# Designing a minibinder for a Pirellulaceae DUF4347 protein

The target is a DUF4347 domain-containing protein from Pirellulaceae.

Target sequence: MKHRFYAHINLVVLSKEDFSSDPQLKSNLAQFFQIDGLKARELLKNEYFTILAHGEPENLDGLNDQASLGWIHNLYQAYGKRRKILLLACDTGWVLCRKVAMMLKQQVIAPNSEATFDFKTGNIIVTGDNKSKWVKCYPSGNMEYSRGKVLEASFLE

Starting binder: SAAEERELRRIQRLLDRAAREAAVLAIHGAPREEVDQVFRDLVAELEAAGYDVVLLAIRYAAEPSPTFRWVELEAELEVERRQ

Predicted starting complex, target first:
Amino acid sequence: MKHRFYAHINLVVLSKEDFSSDPQLKSNLAQFFQIDGLKARELLKNEYFTILAHGEPENLDGLNDQASLGWIHNLYQAYGKRRKILLLACDTGWVLCRKVAMMLKQQVIAPNSEATFDFKTGNIIVTGDNKSKWVKCYPSGNMEYSRGKVLEASFLE
Amino acid sequence: SAAEERELRRIQRLLDRAAREAAVLAIHGAPREEVDQVFRDLVAELEAAGYDVVLLAIRYAAEPSPTFRWVELEAELEVERRQ
Repeated sequence: MKHRFYAHINLVVLSKEDFSSDPQLKSNLAQFFQIDGLKARELLKNEYFTILAHGEPENLDGLNDQASLGWIHNLYQAYGKRRKILLLACDTGWVLCRKVAMMLKQQVIAPNSEATFDFKTGNIIVTGDNKSKWVKCYPSGNMEYSRGKVLEASFLE
Repeated sequence: SAAEERELRRIQRLLDRAAREAAVLAIHGAPREEVDQVFRDLVAELEAAGYDVVLLAIRYAAEPSPTFRWVELEAELEVERRQ
């Protein structure tokens, strides 16, 4: 019996500097690709357009707030394919995430603190105090917060 | 069966690994031939393991820029155990 197998990778990495000279983004990229088998990772692979960048509450690192929005807009129009967005850029859950969701009329998820990869479990985790969460931003501008620090499949659905 | 499910998951994991390797090469600006070779090597490995394999598609685009990198890569195989 014939079986079909499909693999799909979608990722954008923004670096103000030459990509090869940014060891943190290089490490994050390698870890982003490393773990399979989690439902959350299957949802990200199939239903999300993921942007990996350094972040601040209002902007991507190396850009101001207006340039960050313009860059994300142009990129999403070209390659987003109407997918939901994971804005994997630290702190952007505070402000930029909401602006992007309203601008693109699309659901956007971003951390409101530092995000890291747990290579043993494959989870993506926000680190920080008890207020550090994943933030889901809606086209309306409404925001929803994760229960815990792990980016769970139930939050991505 | 459980054995068949494990076999199918193994093939899927091999394809996912190849796609990741190809994506890393593409995002670093490797020549198209090097990216394609990752999948040709996978096909050869599966054929040696007793499968008939058709590589249905490799599609990717990469933006070679000093300020950002983009990859969108799709790969599709059709696999049948050789009789």

Every structure and binding outcome here comes from prediction, not measurement.

## Along the binder's second strand

Q: Is Glu76Asp+Glu80Trp expected to increase the binder's affinity for the target?

A: No, little change is expected. The shorter Asp76 keeps the salt bridge to target Arg4 and also rests against target Tyr6, while binder Glu78 loses its own bridge to Arg4. Trp80 still touches target Lys2 but leaves Met1. These small exchanges seem to even out, and the starting design remains the current lead.

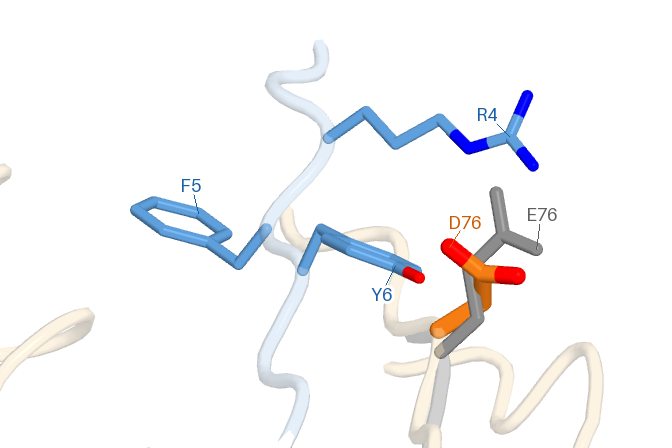
Glu76Asp near target Arg4, Phe5 and Tyr6, with the old side chain gray, the new one orange and target residues blue. Only one of the repeated predictions is pictured each time, with dashes for its possible hydrogen bonds; only those that persist from model to model count as bonds in the text.

Q: Is predicted binding preserved, improved or reduced following Phe68Tyr?

A: Improved. Binder Phe68 lies against target Leu14 and Trp71. Tyrosine keeps those neighbors, adds Val12 and Leu75, and forms a hydrogen bond to target Tyr79. A ring tipped with a hydroxyl probably suits this greasy patch because it has a polar partner within reach. This variant becomes the current lead.

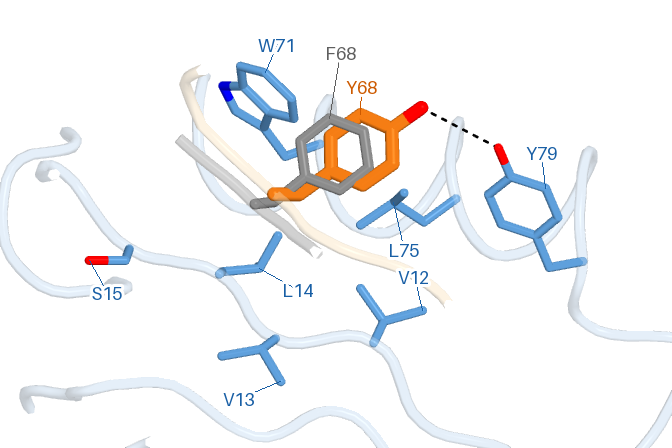
Phe68Tyr among target Val12, Leu14, Trp71, Leu75 and Tyr79.

Q: Is the Leu77Ser variant a predicted gain or loss for binding?

A: Seemingly a large loss. In the current lead, binder Leu77 makes a backbone hydrogen bond with target Phe5, part of the pairing between a binder strand and a target strand. With serine, the complex can no longer be modelled reliably. Serine has the same backbone groups, so the missing hydrophobic side chain may be what holds the strand in place. Leu77 stays.

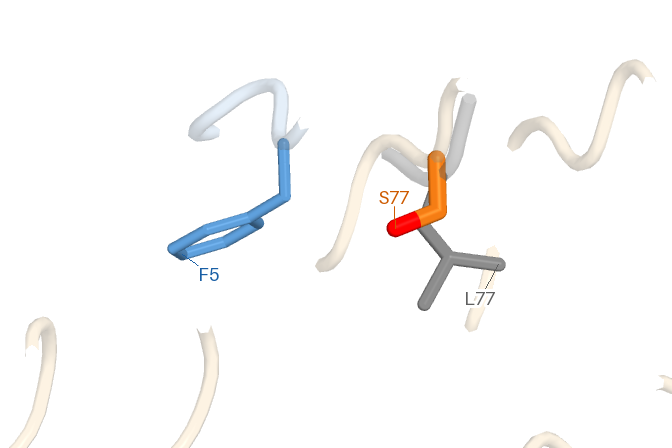
Leu77Ser beside target Phe5, with the variant overlaid on the earlier design's pose.

Q: Would the binder be expected to bind better or worse after Leu77Asp?

A: Much worse, apparently. Again no trustworthy arrangement of the complex emerges, so there are no new contacts to inspect. Aspartate is close to leucine in shape, but it is charged and a poor strand former. Both results suggest that this position needs a nonpolar side chain comfortable in a sheet, and leucine is kept.

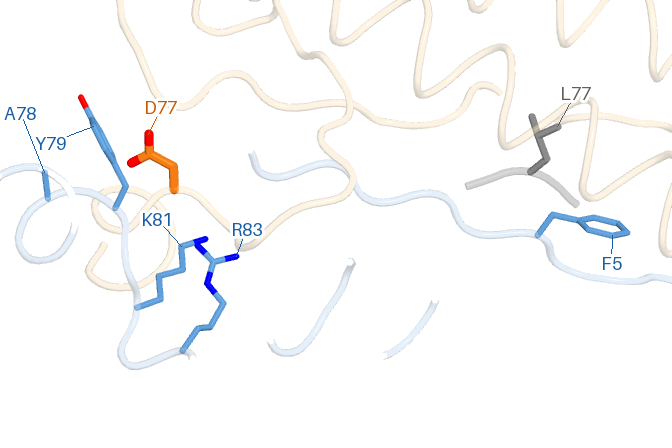
Leu77Asp overlaid on the earlier design's pose, with target Phe5, Tyr79, Lys81 and Arg83.

## Around target Val12 and Tyr79

Q: Is the Trp70Asp variant predicted to be the better binder here?

A: No, it is predicted to be far worse. Asp70 touches target Val12 and Tyr79, just as tryptophan does, but it puts a small charged group where a broad ring covered nonpolar surface. Binder Tyr68 also loses its hydrogen bond to target Tyr79. New salt bridges elsewhere do not appear to compensate, and the substitution is dropped.

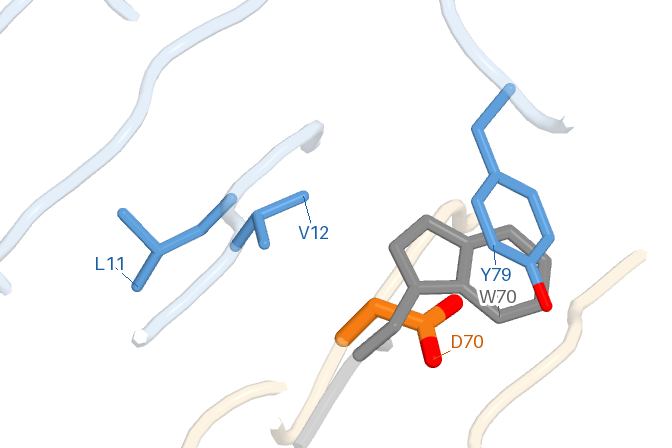
Trp70Asp next to target Leu11, Val12 and Tyr79.

Q: With Tyr68Leu+Arg69Thr, is modelled binding tightened or loosened?

A: Loosened a great deal, by the look of it. Leu68 holds on to target Leu14 and Leu75 but gives up Val12, Trp71 and the hydrogen bond to Tyr79. Thr69 preserves the backbone bond to target Val13, yet loses arginine's salt bridge to Asp18 and its contact with Phe19. Either substitution could be responsible, and neither is carried forward.

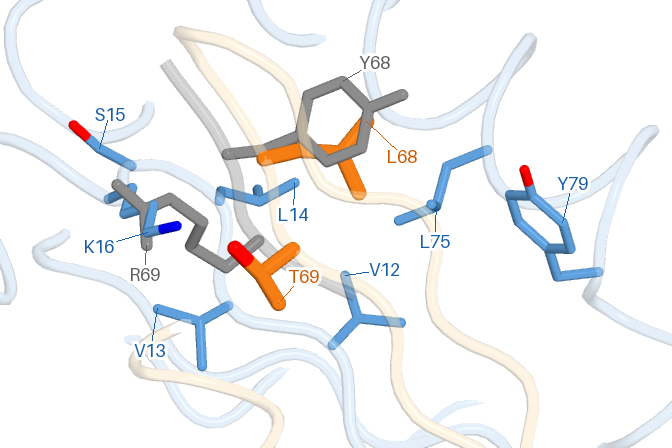
Tyr68Leu+Arg69Thr with target Val12, Val13, Leu14, Leu75 and Tyr79.

Q: Is Trp70Tyr expected to raise affinity for the target?

A: Yes, an increase is expected. Tyr70 meets the same target residues, Val12 and Tyr79. Elsewhere, binder Ala23 gains contact with target Phe33, while binder Ile27 and Thr67 lose contact with target Phe19 and Trp71, respectively. The contacts do not really explain the gain, though a smaller aromatic ring may fit more easily. Tyr70 joins the current lead.

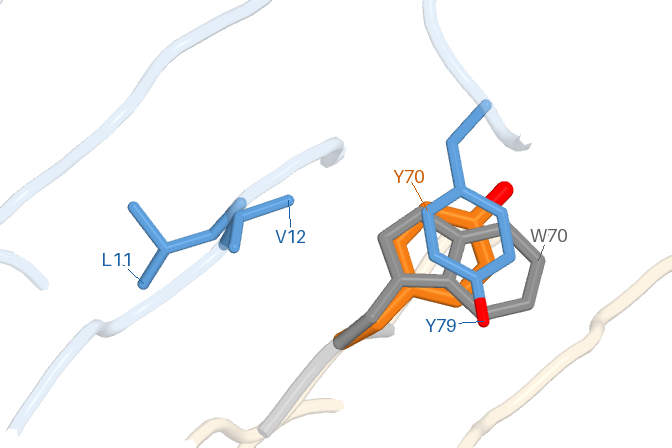
Trp70Tyr next to target Leu11, Val12 and Tyr79.

## The binder's first helix

Q: Following Val24Phe, is predicted binding preserved, improved or reduced?

A: Improved. Binder Val24 reaches only target Phe33, whereas phenylalanine spans Ala30 as well. Binder Ile27 now meets Phe33 too, and binder Arg20 settles against target Ile9 and Arg41. The larger ring plausibly fills space between the binder and target helices, outweighing a few contacts lost elsewhere. Phe24 is carried forward.

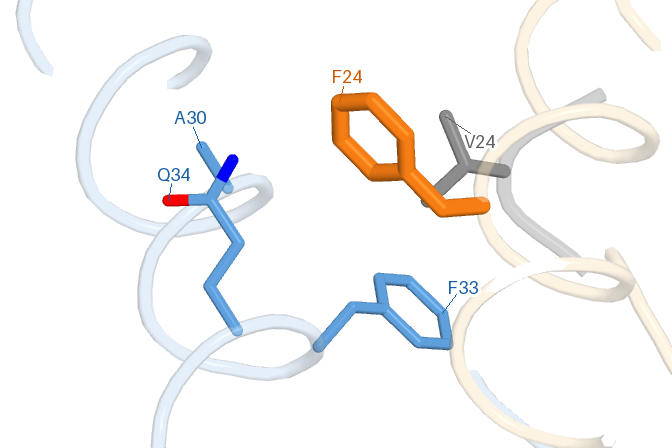
Val24Phe facing target Ala30, Phe33 and Gln34.

Q: Does Ile27Glu look like a gain or a loss in predicted binding?

A: Seemingly a heavy loss. Binder Ile27 nestles against target Leu29 and Phe33. Glutamate only grazes Leu29, and neighboring binder His28 loses touch with it as well. A carboxylate is costly to bury and offers little to these oily side chains, which likely explains the drop. The current lead keeps Ile27.

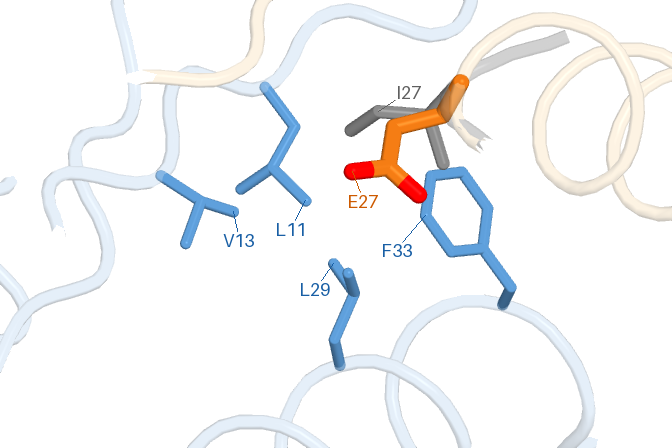
Ile27Glu near target Leu11, Val13, Leu29 and Phe33.

## Across the binder's sheet

Q: Should we expect better or worse binding after Arg69Glu?

A: Far worse, apparently. Glu69 retains both the backbone bond to target Val13 and the contact with Phe19, so its direct contacts do not account for the result. Charge might: target Glu17 and Asp18 lie in the adjoining loop, and an earlier model has binder Arg69 paired with Asp18. The threonine variant also lacks this positive charge. Arg69 stays.

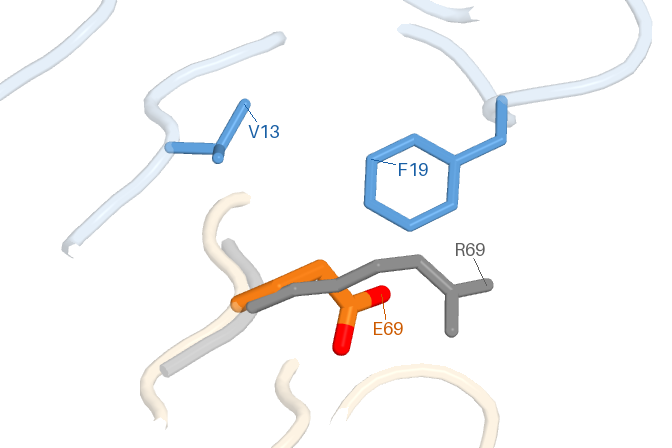
Arg69Glu beside target Val13 and Phe19.

Q: Is the Ile58Val+Pro64Ile variant predicted to be the better binder?

A: Yes, predicted better. Both positions lie in the binder's first strand, and neither has a lasting contact with the target before or after. Elsewhere, binder Phe24 gains target Leu29 as His28 loses it, and binder Tyr68 and Arg69 lean on target Val12 and Val13, respectively. The effect seems indirect. Replacing proline with a good strand former could steady the sheet, but the two substitutions cannot be separated. Both enter the current lead.

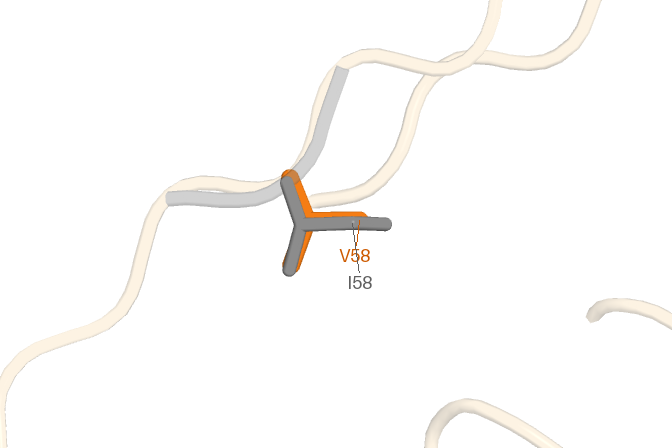
Ile58Val, with no target residue close enough to be drawn.

Q: With Glu74Asp+Glu78Met, is binding predicted to tighten or loosen?

A: Seemingly neither. Binder Glu74 rests on target His8; Asp74 hydrogen-bonds to it instead, while binder Glu72 loses its own bond to that histidine. Met78 stays against target Lys2 but cannot form glutamate's salt bridge to Arg4. That bridge looks dispensable, at least in this combination. The current lead is unchanged.

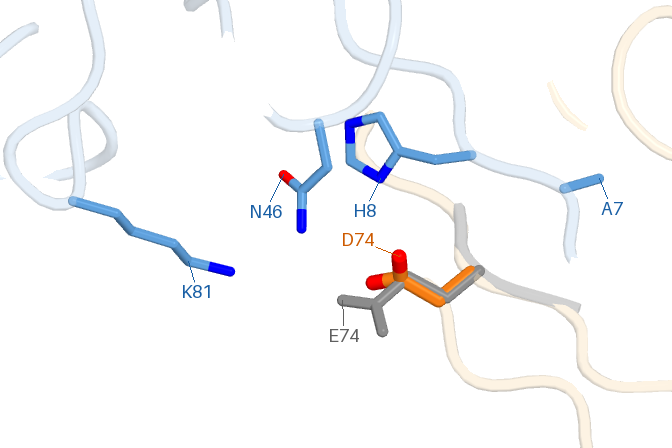
Glu74Asp with target Ala7, His8, Asn46 and Lys81.

Q: Is Tyr70Val expected to increase affinity?

A: No, a large decrease is expected. Valine still touches target Val12 and Tyr79, but neighboring binder Tyr68 loses its contact with Val12 and its hydrogen bond to Tyr79. That bond also disappears with Asp70. Being hydrophobic seems insufficient here: an aromatic ring may be needed to cover the patch and brace Tyr68. Tyr70 is retained.

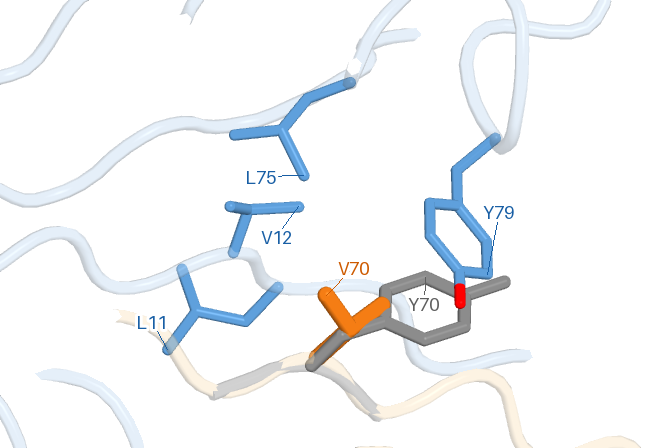
Tyr70Val among target Leu11, Val12, Leu75 and Tyr79.

## The rim of the interface

Q: Is modelled binding preserved, improved or reduced following Gln12Tyr?

A: Preserved. Binder Gln12 contacts target Phe5 and Arg41 and hydrogen-bonds to the backbone of target Tyr6. Tyrosine keeps only Phe5, while binder Arg13 picks up a salt bridge to target Asp36. The glutamine's hydrogen bond appears replaceable, but with no clear advantage to the change, Gln12 stays.

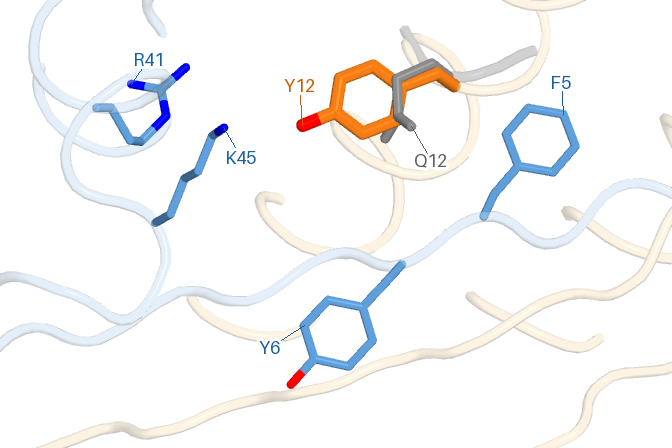
Gln12Tyr near target Phe5, Tyr6, Arg41 and Lys45.

Q: Is Pro66Arg a gain or a loss for predicted binding?

A: Seemingly a wash. Pro66, in a binder loop, only brushes target Ser15 and Glu17. Arginine extends toward Asp18 and Phe19 too, but just as faintly, and forms no salt bridge. A nearby opposite charge probably adds little when the side chains stay loose in solvent. Pro66 remains.

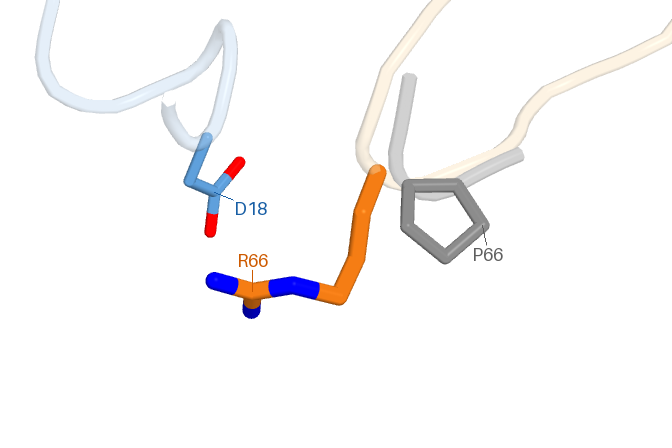
Pro66Arg near target Asp18.

Q: Would the binder be expected to bind better or worse after Ile11Thr+Glu76His?

A: Neither, it should be similar. Thr11 touches target Phe5, as isoleucine does. His76 gives up the salt bridge to target Arg4 and lies against Tyr6 instead. Together with the Asp76 variant, this suggests that position 76 is accommodating. Neither substitution is adopted.

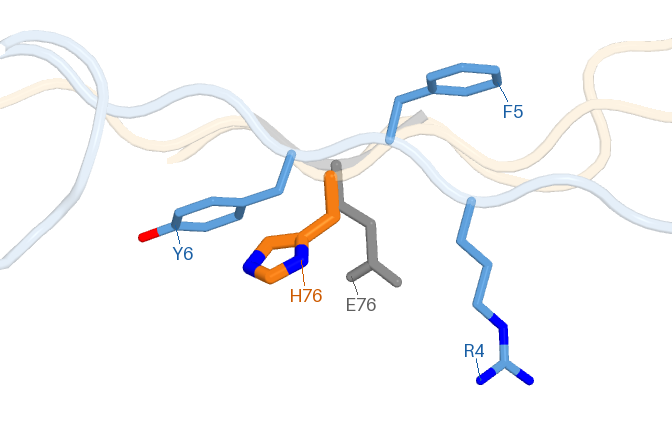
Glu76His beside target Arg4, Phe5 and Tyr6.

## What this target wants from a binder

The best design carries Val24Phe+Ile58Val+Pro64Ile+Phe68Tyr+Trp70Tyr. It is predicted to bind far better than the starting design, with a confidently modelled interface.

Final binder: SAAEERELRRIQRLLDRAAREAAFLAIHGAPREEVDQVFRDLVAELEAAGYDVVLLAVRYAAEISPTYRYVELEAELEVERRQ

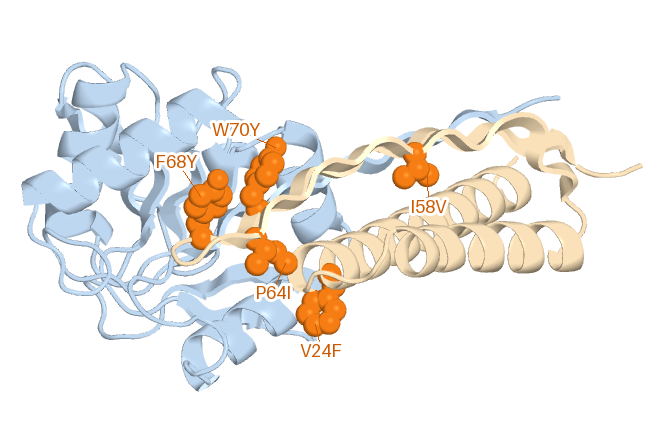
The whole final complex, with the target pale blue, the binder pale orange and side chains that differ from the start as orange spheres.

The predictions favor a binder that extends the target's sheet. Binder residues 67 to 79 pair through alternate backbone positions with the target stretch from Ser15 back to His3. Within that run, they favor leucine at binder position 77, by target Phe5, and arginine at 69, near the target's acidic loop. Tyrosine does best of the residues tried at both 68 and 70, covering target Val12 and Tyr79, with Tyr68 adding a hydrogen bond.

On the binder's helix, the models prefer hydrophobic bulk, with Phe24 and Ile27 against target Leu29 and Phe33. Binder Leu8 and Leu15 also contact target Phe5, and binder Arg20 pairs with target Asp36, though these positions are untested. Val58 and Ile64 are favored as a pair, perhaps as support for the sheet.

The predictions argue against acidic residues at binder positions 27, 69, 70 and 77, serine at 77, and giving up the ring at 70. Positions 11, 12, 66, 74, 76, 78 and 80 tolerate the substitutions tried, mostly in pairs, without a predicted gain. Here, well-fitted rings and nonpolar side chains along a paired strand appear to matter more than salt bridges at the rim.